# Designing a minibinder for 2-oxoglutarate dehydrogenase E1

This site asks a binder to suit several kinds of chemistry at once. Aromatic rings lie near charged side chains, and glycine-containing loops offer little to grip but backbone. The target is 2-oxoglutarate dehydrogenase E1 from Bacillales, possibly a single domain of it, and the binder is a helical protein of 94 residues. None of these binders has been made or tested, so every structure and outcome is computed.

Target sequence: MKVLSIMQPWAMLIVLGVKQFETRSWSTKHRGQLAIHSSKKIDKFACRQEPICSLLAKHGYTAKNLPIGVILATSHLSDCIKVILDTGASARLDDGRLVTGIEYYFGNFSEGRLAWEIQHIKKLDKYIPAKGQLGLWNHTIAASCGTSVRALNESL

Starting binder: MIEKIKKEMEILEKKIKSDNEEILNKVMQKIDKLLDIAEKMLYKALEDLKSGKGDEKEVIKEIKELEEIIRMLRKLMIKVKKKYFELREKLEEV

The predicted pose of the binder on its target:
């Protein structure tokens, strides 16, 4: 499965559905299944900033308990759309969409970047520990420890 | 108020040169607050113009100044967001 690594709290904001776009300077032809991985880094200052702090707290998260170094969710990568204009208060995508508000403020929508449209988030029941890698990387989403433990623990 | 915003903008232009992500995030927050203030002042000045309140020449001067301030603040936001998020991306891959 293809995996994208994202720093906290931004990974959680995508998993919670607050953000639908992750931007990069590069595109991909991949569409379909995409796992969301939280890197080891946390922007603690962003975690205390409103409205992020309140949104995280609503779901029981703080800078101290945000999951890191794990695959959080699976999703669907539906598109990679070029940013054609950044006004400093909004951005226009090449497909005609306007990005404003929280989505604009908490993302890099500089002209020429690619907005990765992430849909259909499915939170994992158990997070999968994984070391993050640069770019779009591959991970075998093995059966969870519960599934593997059932197979392994049948000798119990 | 306008002069205070202009003075703050000069300080922010210097701070954007930092490679410290916490400083850059604080700059982003300050620009956002100054934009909110300037946009509210512009809205009020536009309402005063429409209703004929105050000296028309003074209100038009204020509107022009606020539009320039808002344009400059938006340019600063583009610069600082680009730098902040690109610096952050360089740090994420481990």
């Amino acid at each position: 499965m293809k995996v994208l690594s994202i720093m906290q709290p931004w990974a959680m904001l995508i998993v919670l559905g607050v953000k639908q776009f992750e931007t990069r300077s590069w595109s991909t032809k991949h569409r379909g299944q995409l796992a969301i991985h939280s890197s080891k880094k946390i922007d603690k200052f962003a975690c205390r900033q409103e409205p992020i702090c309140s949104l995280l707290a609503k779901h029981g998260y703080t800078a101290k308990n945000l999951p890191i170094g794990v695959i959080l969710a699976t999703s669907h990568l539906s598109d990679c759309i070029k940013v054609i204009l950044d006004t400093g208060a909004s951005a226009r995508l090449d497909d005609g969409r306007l990005v404003t508000g929280i989505e604009y403020y908490f993302g890099n929508f500089s002209e020429g970047r690619l907005a990765w449209e992430i849909q259909h988030i499915k939170k994992l029941d158990k997070y999968i520990p994984a070391k993050g890698q640069l770019g779009l990387w591959n991970h075998t989403i093995a059966a969870s420890c519960g599934t593997s433990v059932r197979a392994l623990n049948e000798s119990l | 108020m306008i002069e205070k915003i202009k003075k703050e903008m000069e300080i922010l232009e210097k701070k954007i040169k930092s490679d410290n992500e916490e400083i850059l995030n604080k700059v982003m927050q300050k620009i956002d607050k100054l934009l909110d203030i300037a946009e509210k002042m512009l809205y009020k000045a536009l309402e005063d113009l429409k209703s004929g309140k105050g000296d028309e020449k003074e209100v038009i001067k204020e509107i022009k100044e606020l539009e320039e301030i808002i344009r400059m603040l938006r340019k600063l936001m583009i610069k600082v967001k680009k730098k902040y998020f690109e610096l952050r991306e360089k740090l994420e891959e481990v």

Each candidate is built from, and compared with, the best design so far, called the template. All changes are in the binder.

## Arg74 to Ala

Arg74, in the binder's third helix, rests against the target's Gly88 and Ala89. Is a candidate with alanine here expected to keep, gain or lose binding?

Prediction: Likely to lose binding. No reliable bound arrangement emerges, and the template stays. Arginine's long side chain may cover this loop in a way that a methyl group cannot.

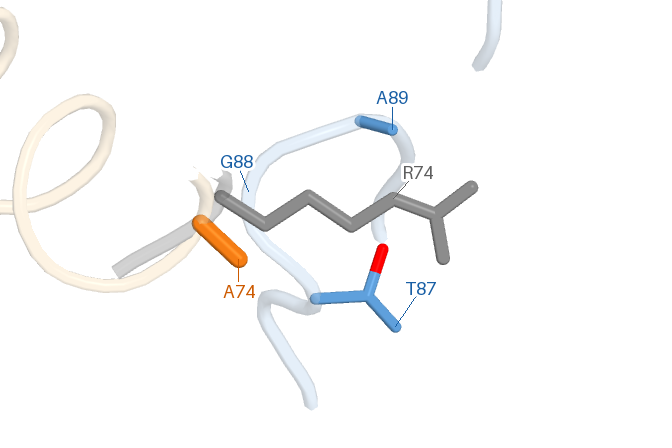
Arg74 to Ala beside target Thr87, Gly88 and Ala89, with the old side chain gray, the new one orange and target residues blue. The close-ups each come from a single predicted structure, whose polar contacts are dashed; the text follows the consensus of the predictions, so the two can differ.

## Phe85 to Trp

Phe85, further along that helix, lies on the target's Phe106, Gly107 and Asn108. True or false: changing it to tryptophan would favor binding.

Prediction: False; it would disfavor binding. The candidate cannot be placed on the target with confidence and is dropped. The larger double ring may not fit against this loop.

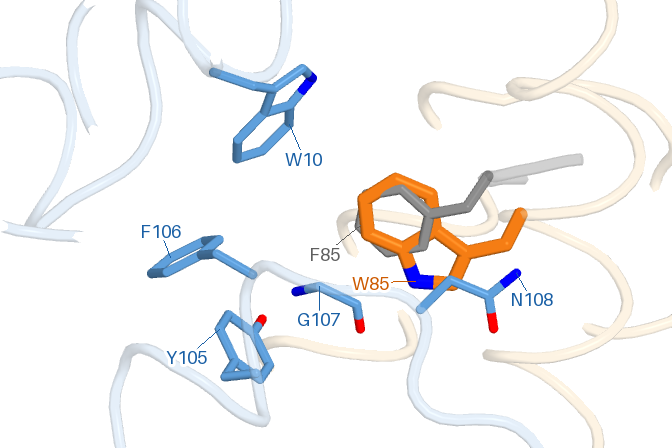
Phe85 to Trp with target Trp10, Tyr105, Phe106, Gly107 and Asn108.

## Glu21 to Leu and Asn25 to Ser

Both positions are in the second helix. Glu21 has no lasting contact with the target, while Asn25 leans on its Phe45. Tighter or looser binding after both changes?

Prediction: Tighter, and this candidate becomes the template. Leu21 grazes the target's Met7, Ser25 only brushes Phe45, and the binder's Glu93 loses touch with target Leu134. These faint contacts do not explain the gain. Less polar bulk may suit the hydrophobic neighbors, but neither change can be credited alone.

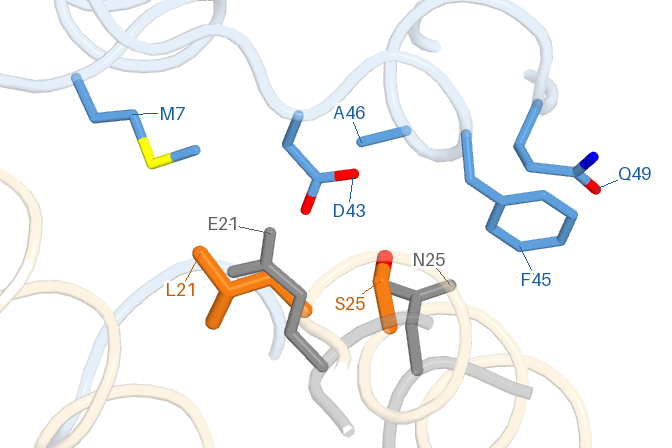
Glu21 to Leu and Asn25 to Ser with target Met7, Asp43, Phe45, Ala46 and Gln49.

## Glu92 to Gln

Glu92, in the binder's tail, touches the target's Met7 and forms a salt bridge with its Arg24. With glutamine here, is the binder expected to attach better?

Prediction: No, it attaches less well, so glutamate stays. Gln92 still meets Met7, but the salt bridge is gone. Glutamine has a similar shape and no charge, which suggests that the ion pair helps in this template.

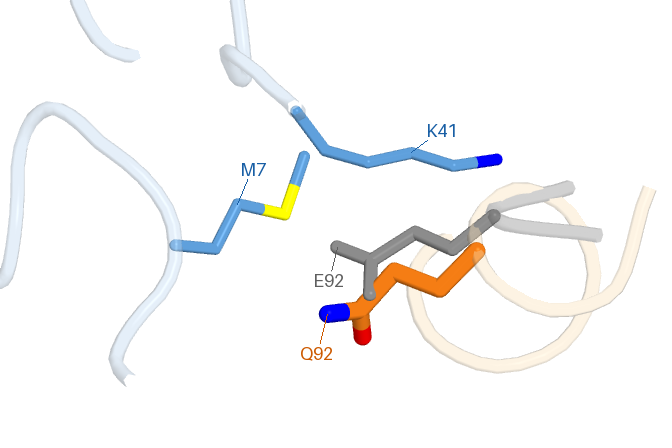
Glu92 to Gln near target Met7 and Lys41, with the old binder overlaid on the new pose.

## Val94 to Trp

Val94, the binder's last residue, sits against the target's Gly132. Would tryptophan be a gain or a loss for binding?

Prediction: Neither one, and the template is unchanged. Trp94 merely skims the target's Leu134. A large ring probably adds little when it finds nowhere to bury itself.

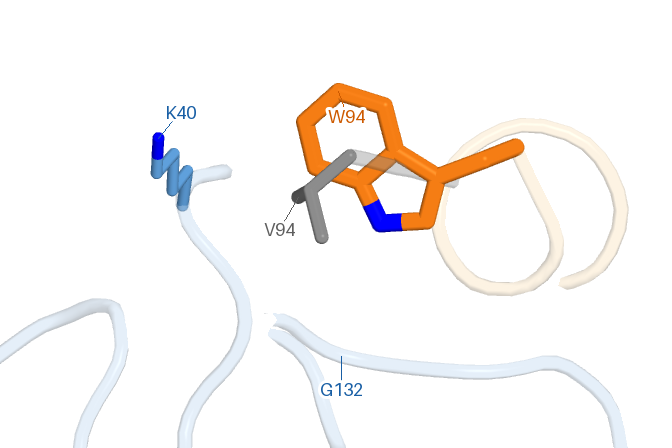
Val94 to Trp near target Lys40 and Gly132, with the old binder overlaid on the new pose.

## Lys81 to Phe and Phe85 to Leu

Lys81, in the third helix, hydrogen-bonds to the backbone of target Tyr104 and Gly107 and lies along Tyr104 and Tyr105. One turn away, Phe85 covers target Phe106, Gly107 and Asn108. Consider phenylalanine at 81 with leucine at 85. Does the pair raise, lower or preserve binding?

Prediction: Lowers it sharply. The candidate has no dependable placement and is discarded. Phenylalanine cannot donate lysine's hydrogen bonds, and leucine lacks a flat ring to lay on the loop. Either or both could be responsible.

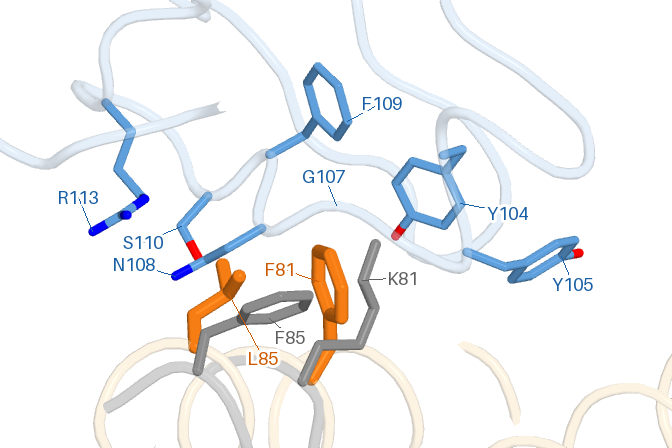
Lys81 to Phe and Phe85 to Leu, overlaid on the earlier pose, with target Tyr104, Tyr105, Gly107, Asn108 and Arg113.

## Ile78 to Thr

Ile78, in the third helix, presses on the target's Asp86 and Gly88. Is the threonine candidate expected to keep, gain or lose binding?

Prediction: Likely to lose binding, so isoleucine remains. Thr78 makes only glancing contact with target Asp86, Thr87 and Gly88. Both side chains are branched, but the smaller, more polar threonine probably fills the space less well.

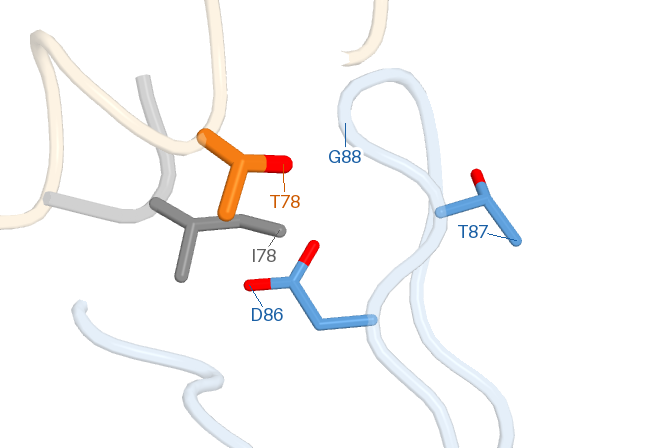
Ile78 to Thr beside target Asp86, Thr87 and Gly88.

## Glu89 to Tyr

Glu89, late in the third helix, forms a salt bridge with the target's Arg113. True or false: tyrosine here would favor binding.

Prediction: False; it would disfavor binding, and the template stands. Tyr89 finds no stable partner. The binder's Leu91 now reaches target Met7, but that apparently does not make up for the missing charge pair.

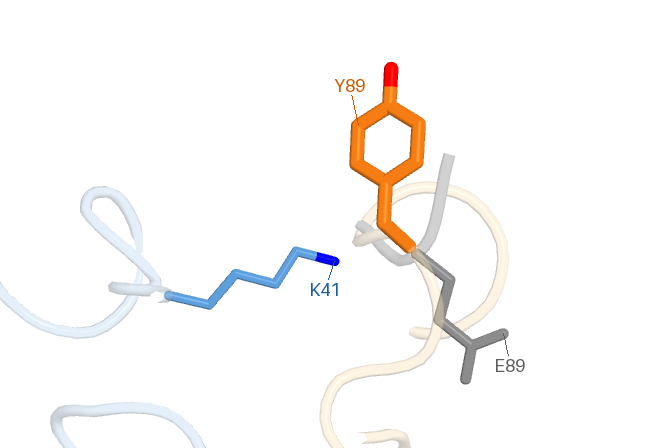
Glu89 to Tyr near target Lys41, with the old binder overlaid on the new pose.

## Lys64 to Arg

Lys64, earlier in the third helix, makes no regular contact with the target. Tighter or looser binding with arginine?

Prediction: Neither, really, and the change is not kept. Arg64 also stays clear of the target and carries the same charge, so there is probably little for the interface to register.

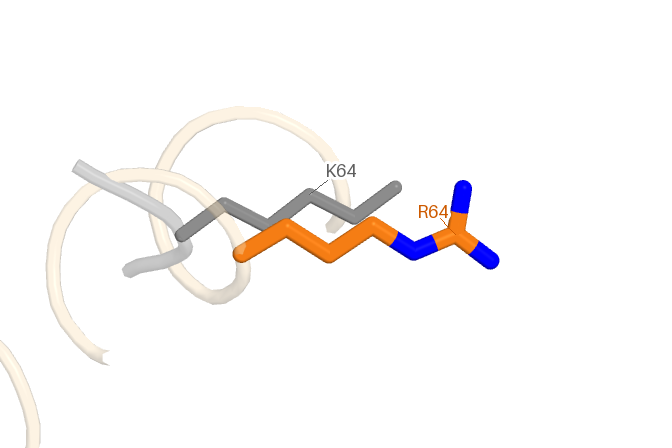
Lys64 to Arg, with no target residue close enough to draw.

## Arg74 to Ala, with Leu21 and Ser25 present

In the current template, Arg74 lies against the target's Thr87 and Gly88. Is the binder expected to attach better with alanine in this setting?

Prediction: No, it attaches less well, and arginine is retained. This time the complex is modelled clearly, with Ala74 touching Gly88 but not Thr87. The same loss in two templates supports the idea that reach matters here.

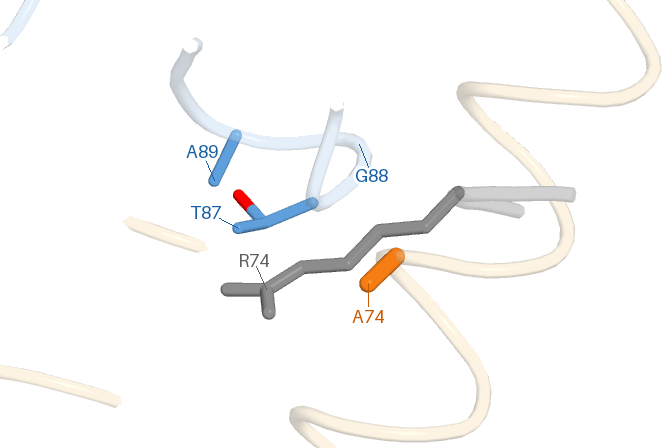
Arg74 to Ala beside target Thr87, Gly88 and Ala89.

## Asp32 to Met

Asp32, in the second helix, touches the target's Tyr105 and hydrogen-bonds to it. Would methionine be a gain or a loss for binding?

Prediction: A gain, making this the new template. Met32 gives up the hydrogen bond but lies across both Tyr105 and Phe106 of the target. Elsewhere, the binder's Ser25 gains a backbone hydrogen bond with target Gln49, while its Phe85 loses contact with Phe106. A flexible, nonpolar side chain probably suits these rings better than a carboxylate, which is costly to strip of water.

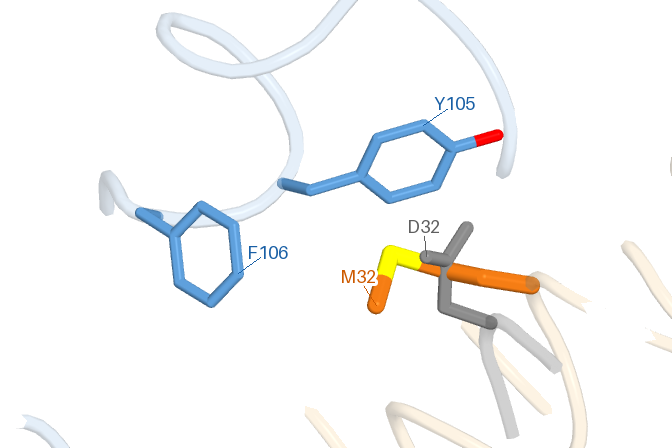
Asp32 to Met beside target Tyr105 and Phe106.

## Arg88 to Leu

The binder's Arg88, in the third helix, contacts the target's Met7 and Trp10 and forms a salt bridge with its Asp43. Consider leucine here. Does it raise, lower or preserve binding?

Prediction: Raises it, and the candidate takes over as template. Leu88 nestles against Met7 and Asp43, without the salt bridge or the Trp10 contact. The binder's Glu93 also gains a backbone-to-backbone hydrogen bond with target Lys40. A compact hydrophobic group may fit better beside the methionine and let the tail settle, outweighing the lost ion pair.

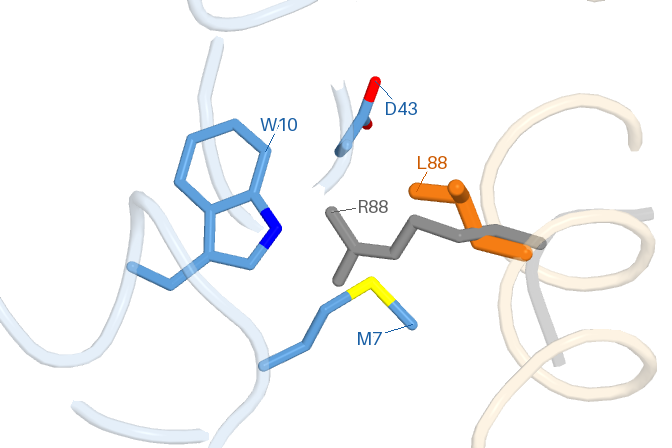
Arg88 to Leu with target Met7, Trp10 and Asp43.

## Ile16 to Val

Ile16, in the first helix, has no persistent contact with the target. Is the valine candidate expected to keep, gain or lose binding?

Prediction: Likely to keep it, leaving the template as it is. Val16 does not engage the target either, and losing one carbon here seems harmless.

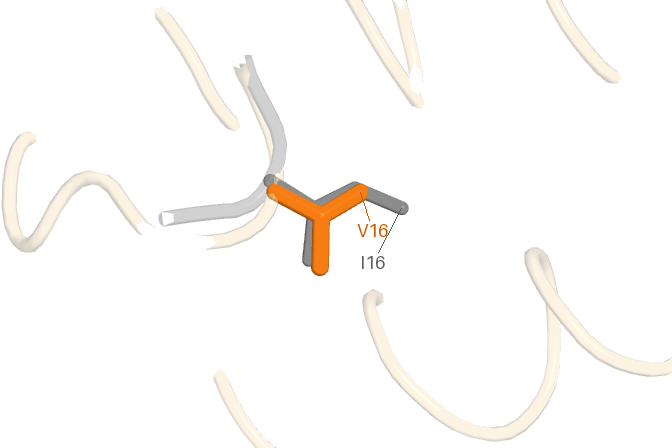
Ile16 to Val, with no target residue within drawing range.

## Lys44 to Ser

Lys44, in the second helix, has no settled partner on the target. True or false: serine here would favor binding.

Prediction: False; binding would be essentially unaffected, so lysine stays. Ser44 is equally uninvolved, and the charge is probably too distant to matter.

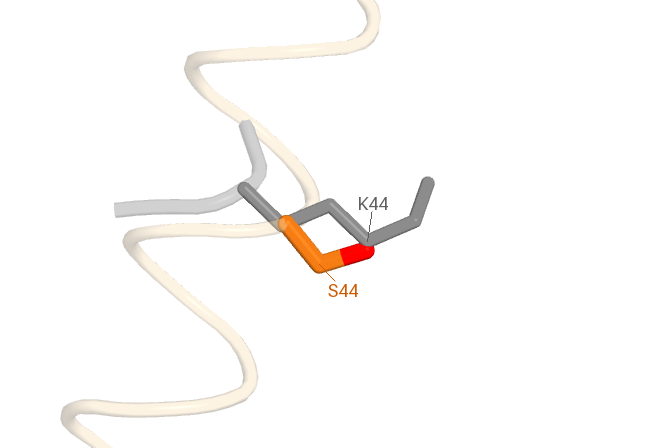
Lys44 to Ser, with no target residue near enough to show.

## Lys30 to Gly

Lys30, also in the second helix, makes no consistent contact with the target. Tighter or looser binding with glycine?

Prediction: Neither, really, and the template carries on. Gly30 adds no contact. Glycine tends to weaken helices, but no such cost shows in this comparison.

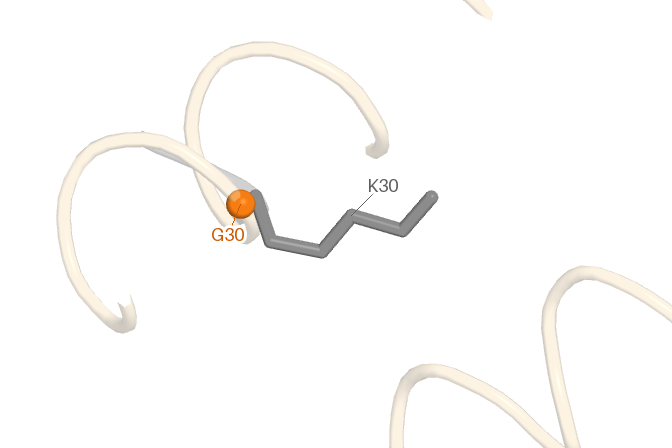
Lys30 to Gly, with no target residue nearby to draw.

## Lys4 to Arg and Glu92 to Gln

Lys4, in the first helix, has no steady hold on the target. In this template, the tail's Glu92 contacts only target Met7. Is the binder expected to attach better after both changes?

Prediction: No, about as before, and neither is adopted. Arg4 stays out of the interface, and Gln92 keeps the Met7 contact. Unlike the earlier template, this one has no salt bridge to target Arg24 to lose, which may explain why glutamine is now tolerated. A contribution from Arg4 cannot be excluded.

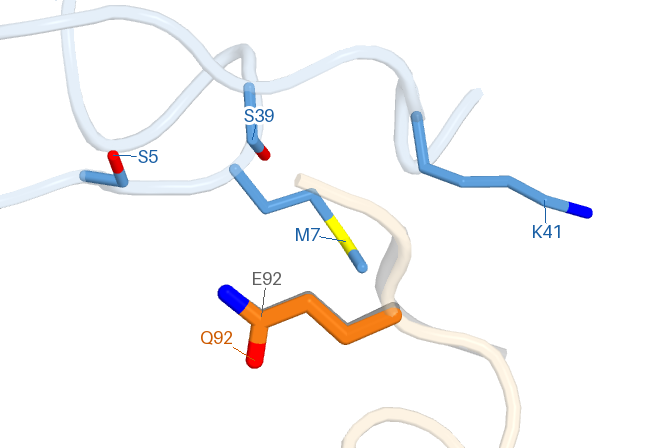
Glu92 to Gln with target Ser5, Met7, Ser39 and Lys41.

## Gln29 to Ser and Lys81 to Tyr

Gln29, in the second helix, rests on the target's Gln49. Lys81 still lies along target Tyr104 and Tyr105, hydrogen-bonding to the backbone of Tyr104 and Gly107. Would serine at 29 with tyrosine at 81 be a gain or a loss for binding?

Prediction: A large loss. No convincing complex forms, and the template is kept. Both candidates with a ring at 81 fare very poorly, suggesting that lysine's slender chain and amino group are hard to replace. Each includes a second change, however, and the shorter Ser29 may share the blame here.

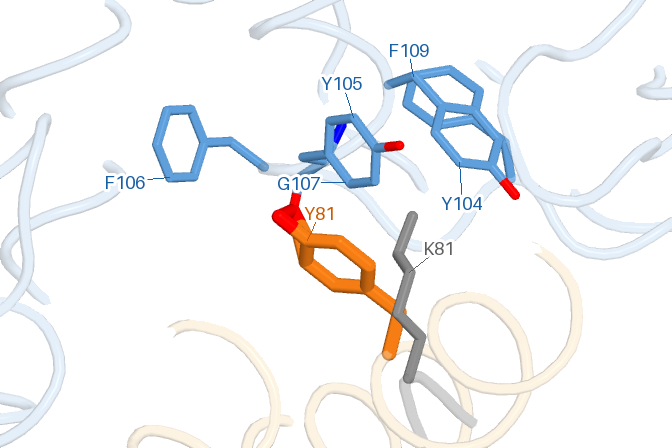
Lys81 to Tyr with target Tyr104, Tyr105, Phe106, Gly107 and Phe109.

## The resulting design

The best design carries Glu21 to Leu, Asn25 to Ser, Asp32 to Met and Arg88 to Leu. It is predicted to bind far better than the starting binder, with a confidently modelled interface.

Final binder: MIEKIKKEMEILEKKIKSDNLEILSKVMQKIMKLLDIAEKMLYKALEDLKSGKGDEKEVIKEIKELEEIIRMLRKLMIKVKKKYFELLEKLEEV

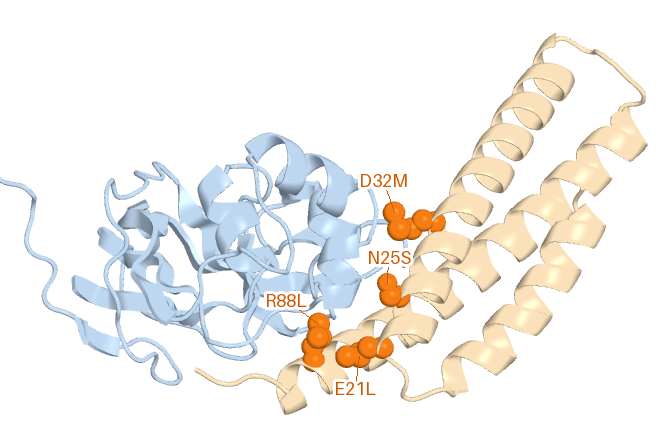
The final complex, with the target pale blue, the binder pale orange and side chains that differ from the start as orange spheres.

## What this target wants from a binder

The binder's third helix carries much of the interface. The predictions favor a long side chain at 74 and a bulky aliphatic one at 78, which join Met77 in covering the target's Asp86 to Ala89 stretch. They favor keeping Lys81 for its hydrogen bonds to target backbone, Phe85 against target Gly107 and Asn108, and an acid at 89 opposite target Arg113. The binder's Tyr84 adds a hydrogen bond to target Asp43.

Hydrophobic side chains are favored at 32, where methionine meets the target's Tyr105 and Phe106, and at 88, where leucine meets its Met7. Leu21 and Ser25 are favored as a pair, ending up against target Phe45 and Gln49 respectively. The tail bonds to the target's Lys40 and Gly132 through its backbone, and the changes tried away from the interface have little predicted effect.

The predictions argue against shrinking 74 or 78, enlarging 85 to tryptophan, putting tyrosine at 89 and, with less certainty, placing a ring at 81. They also favor judging each salt bridge in its setting: Glu89 appears worth keeping, Glu92 seems to matter only when it reaches target Arg24, and Arg88 is better traded for leucine.